Nanobody edits against a helical face of Lmo1659

The surface this nanobody covers on the bacterial protein Lmo1659 is mostly helical, with neighbouring strand and loop residues. It presents a mix of charged, amide and hydrophobic side chains.

Target sequence: MITYYFNNKADDKGRHEVHERTCRYLPENKTEIGVFSSCQDAIRQAKLQHFQKEFDGCFWCSRSCHKG

Starting nanobody: QVQLVESGGGLVQPGGSLRLSCAASGFTGGYHYSTWVRQAPGKGPEWIATIYDTGAALYADSTKGRFTISRDNAKNTLYLQMTSLKPEDTALYYCARIEIPSDGYSDKMYRGPGTQVTVSS

Folding the sequences together gives this model.
Amino acid sequence: MITYYFNNKADDKGRHEVHERTCRYLPENKTEIGVFSSCQDAIRQAKLQHFQKEFDGCFWCSRSCHKG
Amino acid sequence: QVQLVESGGGLVQPGGSLRLSCAASGFTGGYHYSTWVRQAPGKGPEWIATIYDTGAALYADSTKGRFTISRDNAKNTLYLQMTSLKPEDTALYYCARIEIPSDGYSDKMYRGPGTQVTVSS
């Protein structure tokens, strides 16, 4: 299990990118989601915390959740 | 027929306590996250707490230490114990649930109609 964060800045599609703590592309301006065993679980919690935000997985650290 | 129904709201004095319940029915007993959310008139929804299938819980900073999420699996019921209530806690409180299918493709989010909590002298 590892800590997940989302980028406070949305991308050009309005999605907030989700990263593991150890991701080399981890943004400085981020919000912690919590500790999870998968990006899917992290995104589920992020949606519950932030109903009006959309999320995408980082291509590098959260590929199975990445939509592009 | 899937249903979430909240109860236990009402009028309470500042400093008081309430326990909210959320009865779930019609669910097939799959893996899920359960949460409490509140919404004051004219404001956006505010997340309060989530309880995971493991029994672990996560709390919002605004109510941490005053509110406790719990569940009774035998009754399929979610609880929110609220203490040290303040006028700013006045809101419609509702439960929400994400059902997570084993294939991982179609998470479904459900929420109930809510129960009103009013904190006023």

Nothing here is measured in a lab: both the structures and the outcomes are computed. Numbering is sequential along each chain, not an antibody scheme. Every edit is made on the binder, and each variant is built from and compared with the current lead, initially the starting nanobody.

1. Per the model, Ile100→Asp in CDR3 probably leaves recognition of the target about where it was. The starting design has no reliable placement, and the new carboxylate finds no lasting partner. The edit is dropped.

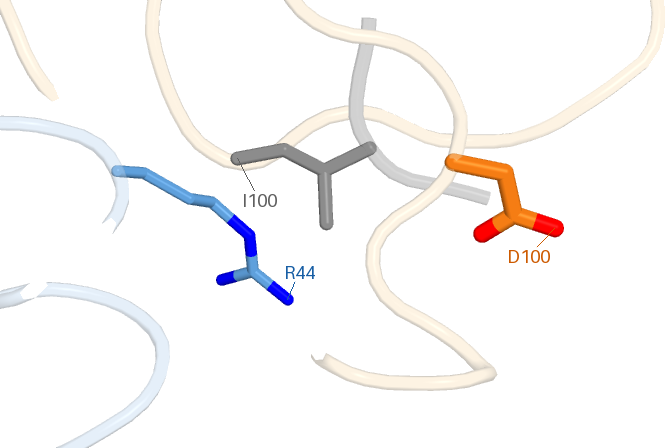
Ile100→Asp and target Arg44, with the old side chain gray, the new one orange and target residues blue. Dashes in these pictures mark polar contacts in a single prediction; only those that persist from model to model count as bonds in the text.

2. The Tyr33→Glu + Tyr52→Asn variant is predicted to bind more weakly than the current lead. It swaps aromatic rings in CDR1 and CDR2 for smaller polar groups, but neither design docks convincingly, so contacts cannot explain the decline.

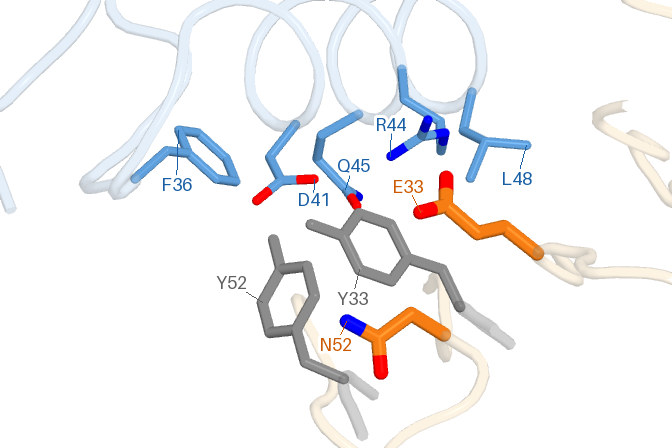
Tyr33→Glu + Tyr52→Asn with target Phe36, Asp41, Arg44, Gln45 and Leu48.

3. Upon Tyr33→Trp + Tyr105→His, the complex is expected to form more readily. A defined pose appears, with binder Trp33 lying against target Phe36, Asp41, Arg44, Gln45 and Leu48, while His105 in CDR3 makes no persistent contact. The broad indole plausibly suits this patch, since it can cover both hydrophobic groups and the carbon stems of polar ones, though neither edit is tested alone. This becomes the current lead.

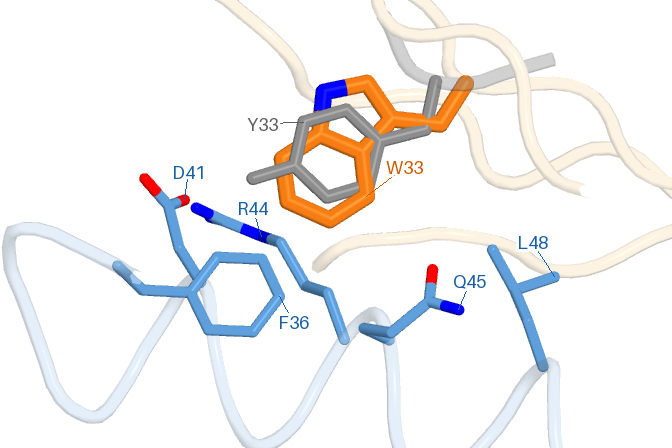
Tyr33→Trp with target Phe36, Asp41, Arg44, Gln45 and Leu48.

4. With Ile98→Leu + Ile100→Leu + Ser102→Pro in CDR3, the nanobody is modelled to bind more tightly. Binder residue 98 goes from touching target Arg44 and Leu48 to Leu48 only, residue 100 stays against Arg44, and residue 102 still has no steady partner. Two hydrogen bonds appear, from binder Tyr31 to target Asp41 and between the binder's Pro101 backbone and target Arg44. Altered branching and a stiffer backbone may together seat the loop better. All three edits carry forward.

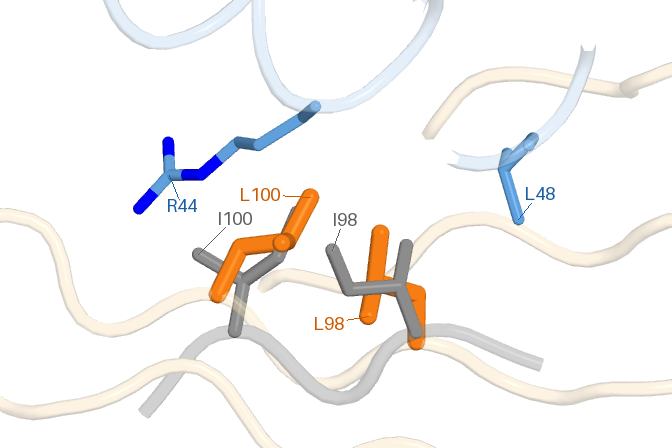
Ile98→Leu + Ile100→Leu with target Arg44 and Leu48.

5. The binder bearing Gly104→Pro is predicted to engage the target less tightly than the current lead. The CDR3 glycine has no stable contact, and proline only grazes target Arg44. Binder Tyr31 loses its bond to target Asp41, and framework Trp47 leaves target Gln45. Proline's restricted backbone may disturb how the whole binder sits.

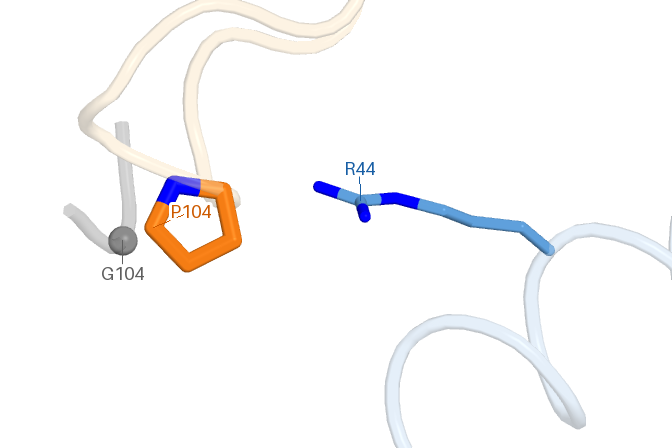
Gly104→Pro with target Arg44.

6. Per the model, Pro101→Gly + Gly104→Pro + Met109→Leu probably leaves recognition intact. Binder residue 101 keeps its backbone bond to target Arg44. The new Pro104 meets target Gln40, Ile43 and Arg44 and makes a backbone hydrogen bond to target Lys47. Binder Leu109 and Tyr94 reach target Phe51, but binder Tyr31, Pro45 and Trp47 each lose a contact. Glycine at 101 may restore flexibility that Pro104 removes. The current lead stays.

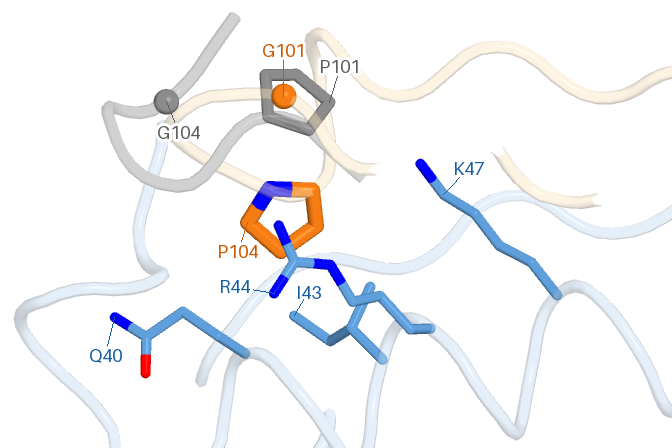
Gly104→Pro + Pro101→Gly with target Gln40, Ile43, Arg44 and Lys47, the old binder overlaid on the new pose.

7. The Tyr52→Arg + Leu58→Ile + Leu100→Val variant and the current lead are computed to bind about equally. Binder residue 52 trades ring packing on target Phe36 and a hydrogen bond to Gln45 for a salt bridge with target Asp41. Binder residue 58 moves from target Gln45 to Phe36, and Val100 still touches target Arg44. Binder Trp33 and Thr50 gain packing, while both hydrogen bonds from variant 4 disappear. Gains and losses seem to cancel, and nothing is kept.

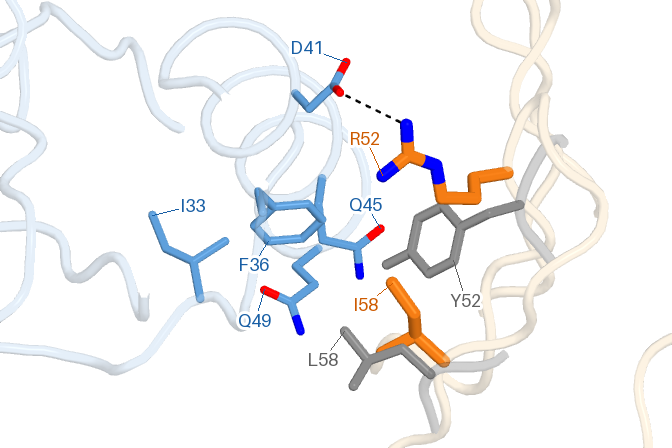
Leu58→Ile + Tyr52→Arg with target Ile33, Phe36, Asp41, Gln45 and Gln49.

8. Upon Tyr31→Phe in CDR1, the complex is predicted to form far less readily. Phenylalanine lacks the hydroxyl that can bond to target Asp41, and the binder no longer settles into a credible pose. A purely nonpolar ring may be a poor neighbour for that carboxylate.

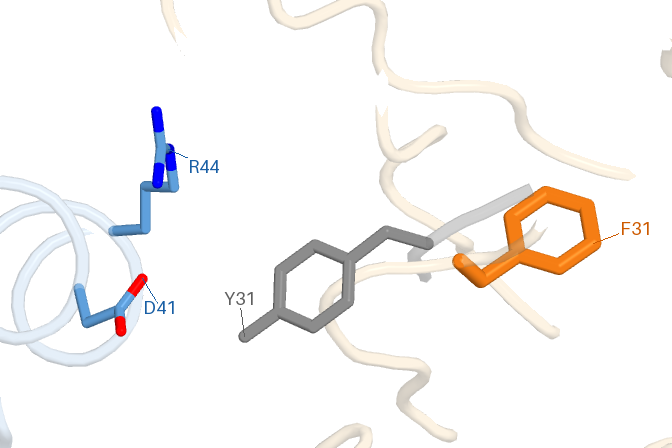
Tyr31→Phe with target Asp41 and Arg44.

9. With Tyr31→Asn + Tyr52→Met, modelled binding is much like the current lead's. Binder Asn31 does not keep the bond to target Asp41, and Met52 merely brushes target Phe36 and loses the bond to Gln45. New packing by binder Trp33, Leu58 and Tyr94 may compensate. The edits are dropped, but they suggest that the missing hydrogen bond alone cannot explain variant 8.

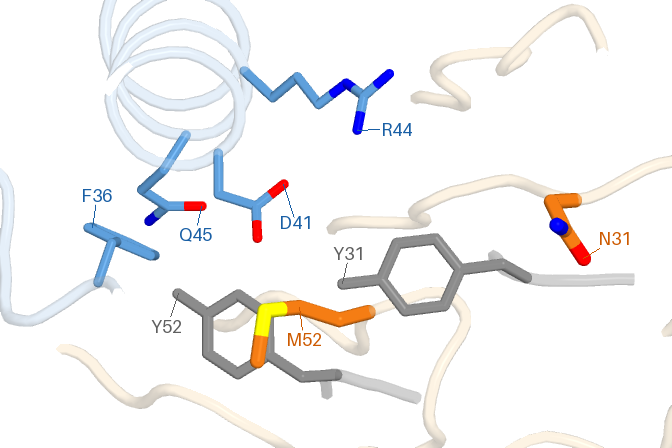
Tyr52→Met + Tyr31→Asn with target Phe36, Asp41, Arg44 and Gln45.

10. The binder bearing Gly29→Ser + Gly104→Pro + Met109→Leu is expected to engage less tightly than the current lead. Residue 29 in CDR1 remains without a regular partner. Binder Pro104 gains target Gln40, Ile43 and Lys47, Leu109 gains target Phe51, and His105 gains target Cys65 and Lys67. These additions apparently fail to offset the same two losses seen in variant 5.

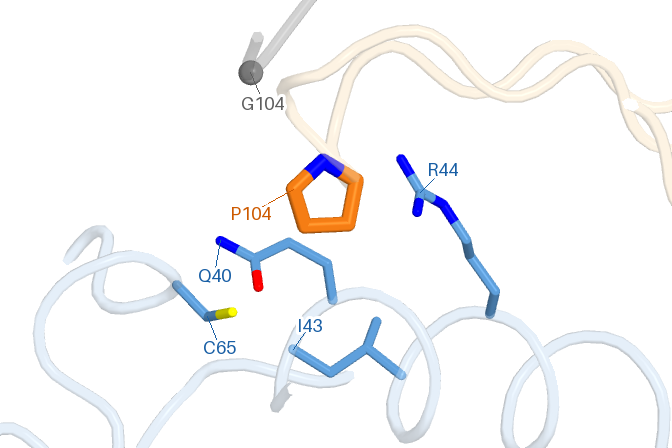
Gly104→Pro with target Gln40, Ile43, Arg44 and Cys65, the old binder overlaid on the new pose.

11. Following Met109→Leu in CDR3, predicted binding is essentially unaltered. Leucine skims target Leu48, where methionine has no lasting contact. Both hydrogen bonds from variant 4 vanish, so neither looks indispensable. Methionine stays.

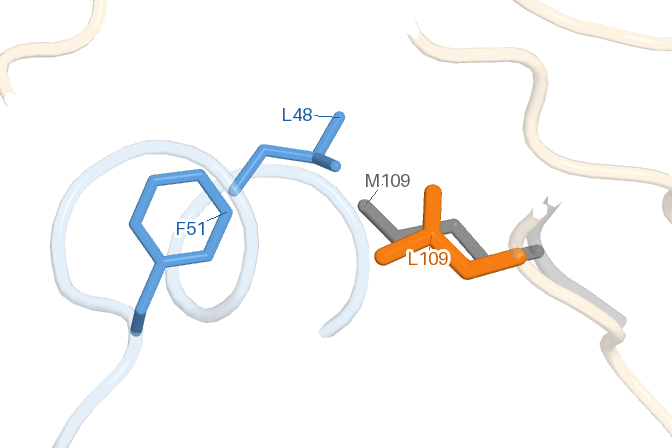
Met109→Leu with target Leu48 and Phe51.

12. Per the model, Tyr31→Phe + Thr50→Tyr probably impairs recognition severely. In the current lead these residues hydrogen bond to target Asp41 and Gln45 respectively, whereas the variant has no trustworthy pose. Tyrosine might crowd the CDR2 site, but Phe31 is very damaging alone, so the second edit's share is unknown.

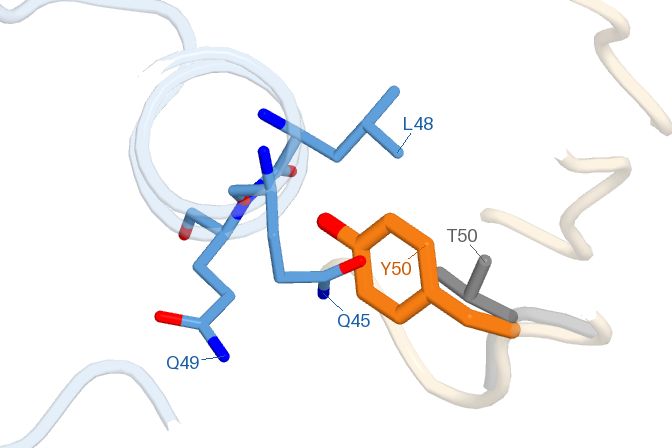
Thr50→Tyr with target Gln45, Leu48 and Gln49, the variant overlaid on the earlier design's pose.

13. The Thr54→Asp variant is predicted to bind more tightly than the current lead. Neither side chain at this CDR2 position touches the target consistently, so contacts do not explain the gain. Longer-range electrostatics or a better-set turn are possibilities. This becomes the current lead.

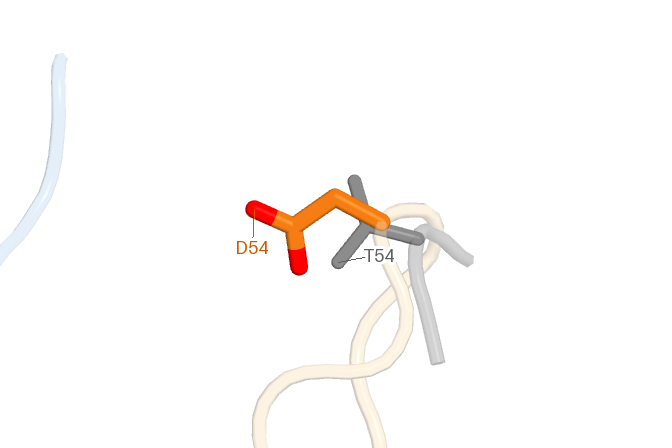
Thr54→Asp, with no target residue near enough to draw.

14. Upon Gly29→Ser + Tyr52→Met + Gly104→Pro, the modelled complex forms less readily. Binder residue 52 loses target Phe36 and Gln45, while residue 104 exchanges a light touch on target Arg44 for Gln40 and Lys47. Binder Ser29 finds no partner. The pose shifts, and despite new packing elsewhere, framework Pro45 and Trp47 come off target Phe51 and Leu48. No single edit can be blamed.

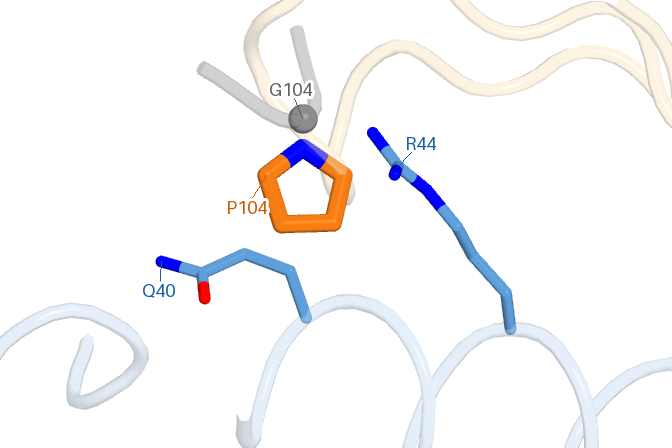
Gly104→Pro with target Gln40 and Arg44.

15. With Gly104→Pro alone on the current lead, the nanobody is predicted to bind more loosely. Both residues only graze target Arg44, so contacts offer no explanation. A backbone cost is the natural inference, since glycine allows angles that proline cannot adopt.

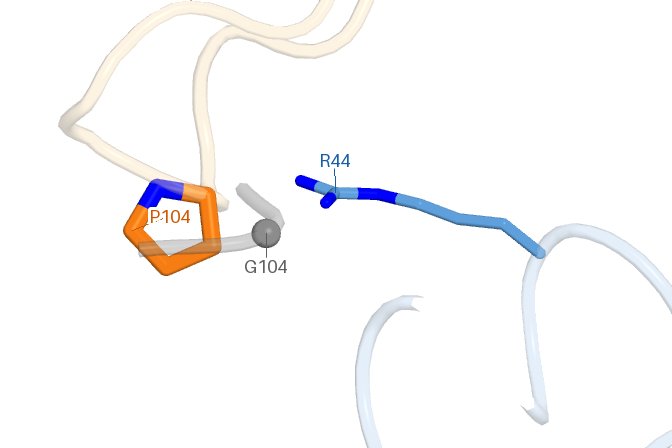
Gly104→Pro with target Arg44.

16. The binder bearing Tyr31→Ile + Leu100→Tyr is expected to engage far less tightly than the current lead. The original residues bond to target Asp41 and rest on target Arg44 respectively, and the variant cannot be placed reliably. This fits a penalty for nonpolar residues at binder position 31, though added bulk at 100 may contribute.

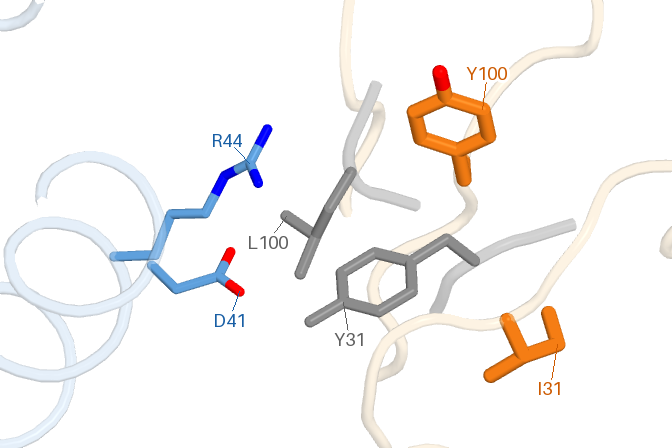
Leu100→Tyr + Tyr31→Ile with target Asp41 and Arg44, the variant overlaid on the earlier design's pose.

17. Following Tyr52→Met + Asp53→Asn + Met109→Leu, computed binding is reduced. Binder residue 52 again gives up target Phe36 and Gln45, residue 53 has no steady contact either way, and Leu109 picks up target Phe51. The pose shifts with the same framework losses as in variant 14, which hints at their shared Met52, although variant 9 tolerates it.

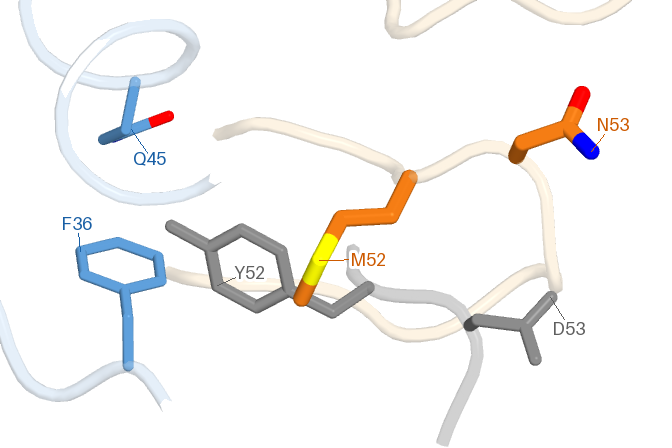
Tyr52→Met + Asp53→Asn with target Phe36 and Gln45.

18. Per the model, Gly29→Ser + Gly104→Pro + Met109→Leu probably impairs recognition greatly. Binder residue 104 moves from target Arg44 to Gln40, Leu109 just reaches target Leu48 and Phe51, and Ser29 stays unengaged. Binder Tyr31 loses target Asp41. The same edits cost less in variant 10, perhaps because the loop finds more compensating contacts there.

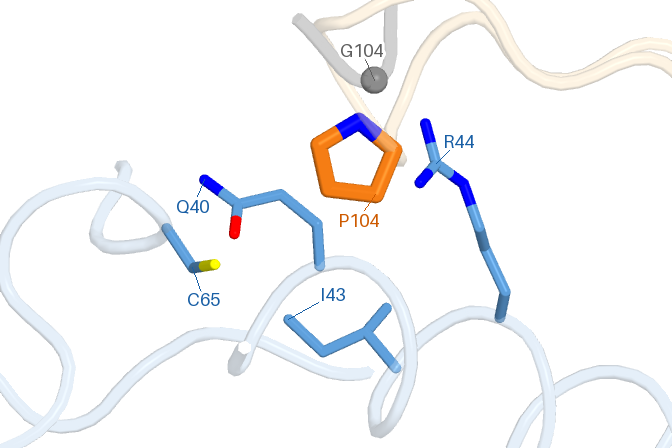
Gly104→Pro with target Gln40, Ile43, Arg44 and Cys65.

The best design overall is variant 13, carrying Tyr33→Trp + Thr54→Asp + Ile98→Leu + Ile100→Leu + Ser102→Pro + Tyr105→His. It is predicted to bind far better than the start, with moderate confidence in the interface.

Final sequence: QVQLVESGGGLVQPGGSLRLSCAASGFTGGYHWSTWVRQAPGKGPEWIATIYDDGAALYADSTKGRFTISRDNAKNTLYLQMTSLKPEDTALYYCARLELPPDGHSDKMYRGPGTQVTVSS

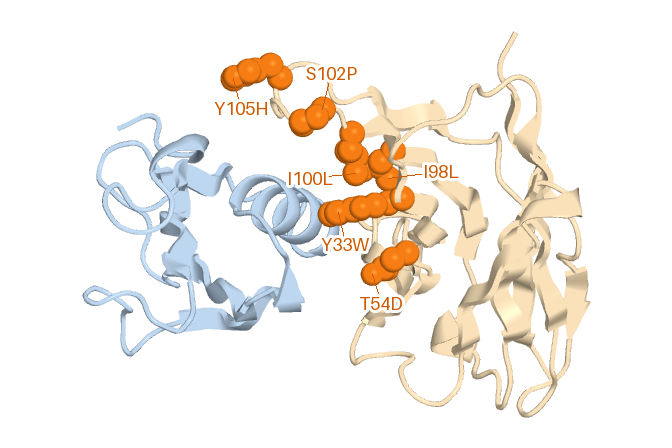
The final complex, with the target pale blue, the binder pale orange and side chains that differ from the start as orange spheres.

For this target, the predictions favor aromatic and aliphatic cover over the helix, edged with polar partners. Binder Trp33 spans target Asp41, Arg44 and Gln45, while binder leucines 58, 98 and 100 rest on Gln45, Leu48 and Arg44 respectively. Framework Trp47 covers target Gln45, Leu48 and Gln49, and framework Pro45 meets target Phe51. Among the binder's polar groups, Tyr31 bonds to target Asp41, Thr50 and Tyr52 bond to target Gln45, and the Pro101 backbone and an Asp107 salt bridge hold target Arg44.

The predictions also favor aspartate at binder position 54 and glycine at 104, despite little direct contact. Tyrosine at 52, which also covers target Phe36, is the safer choice, since variants replacing it at best break even. They argue against nonpolar side chains at 31, against proline at 104 while Pro101 remains, and against assuming that extra contacts make a better design.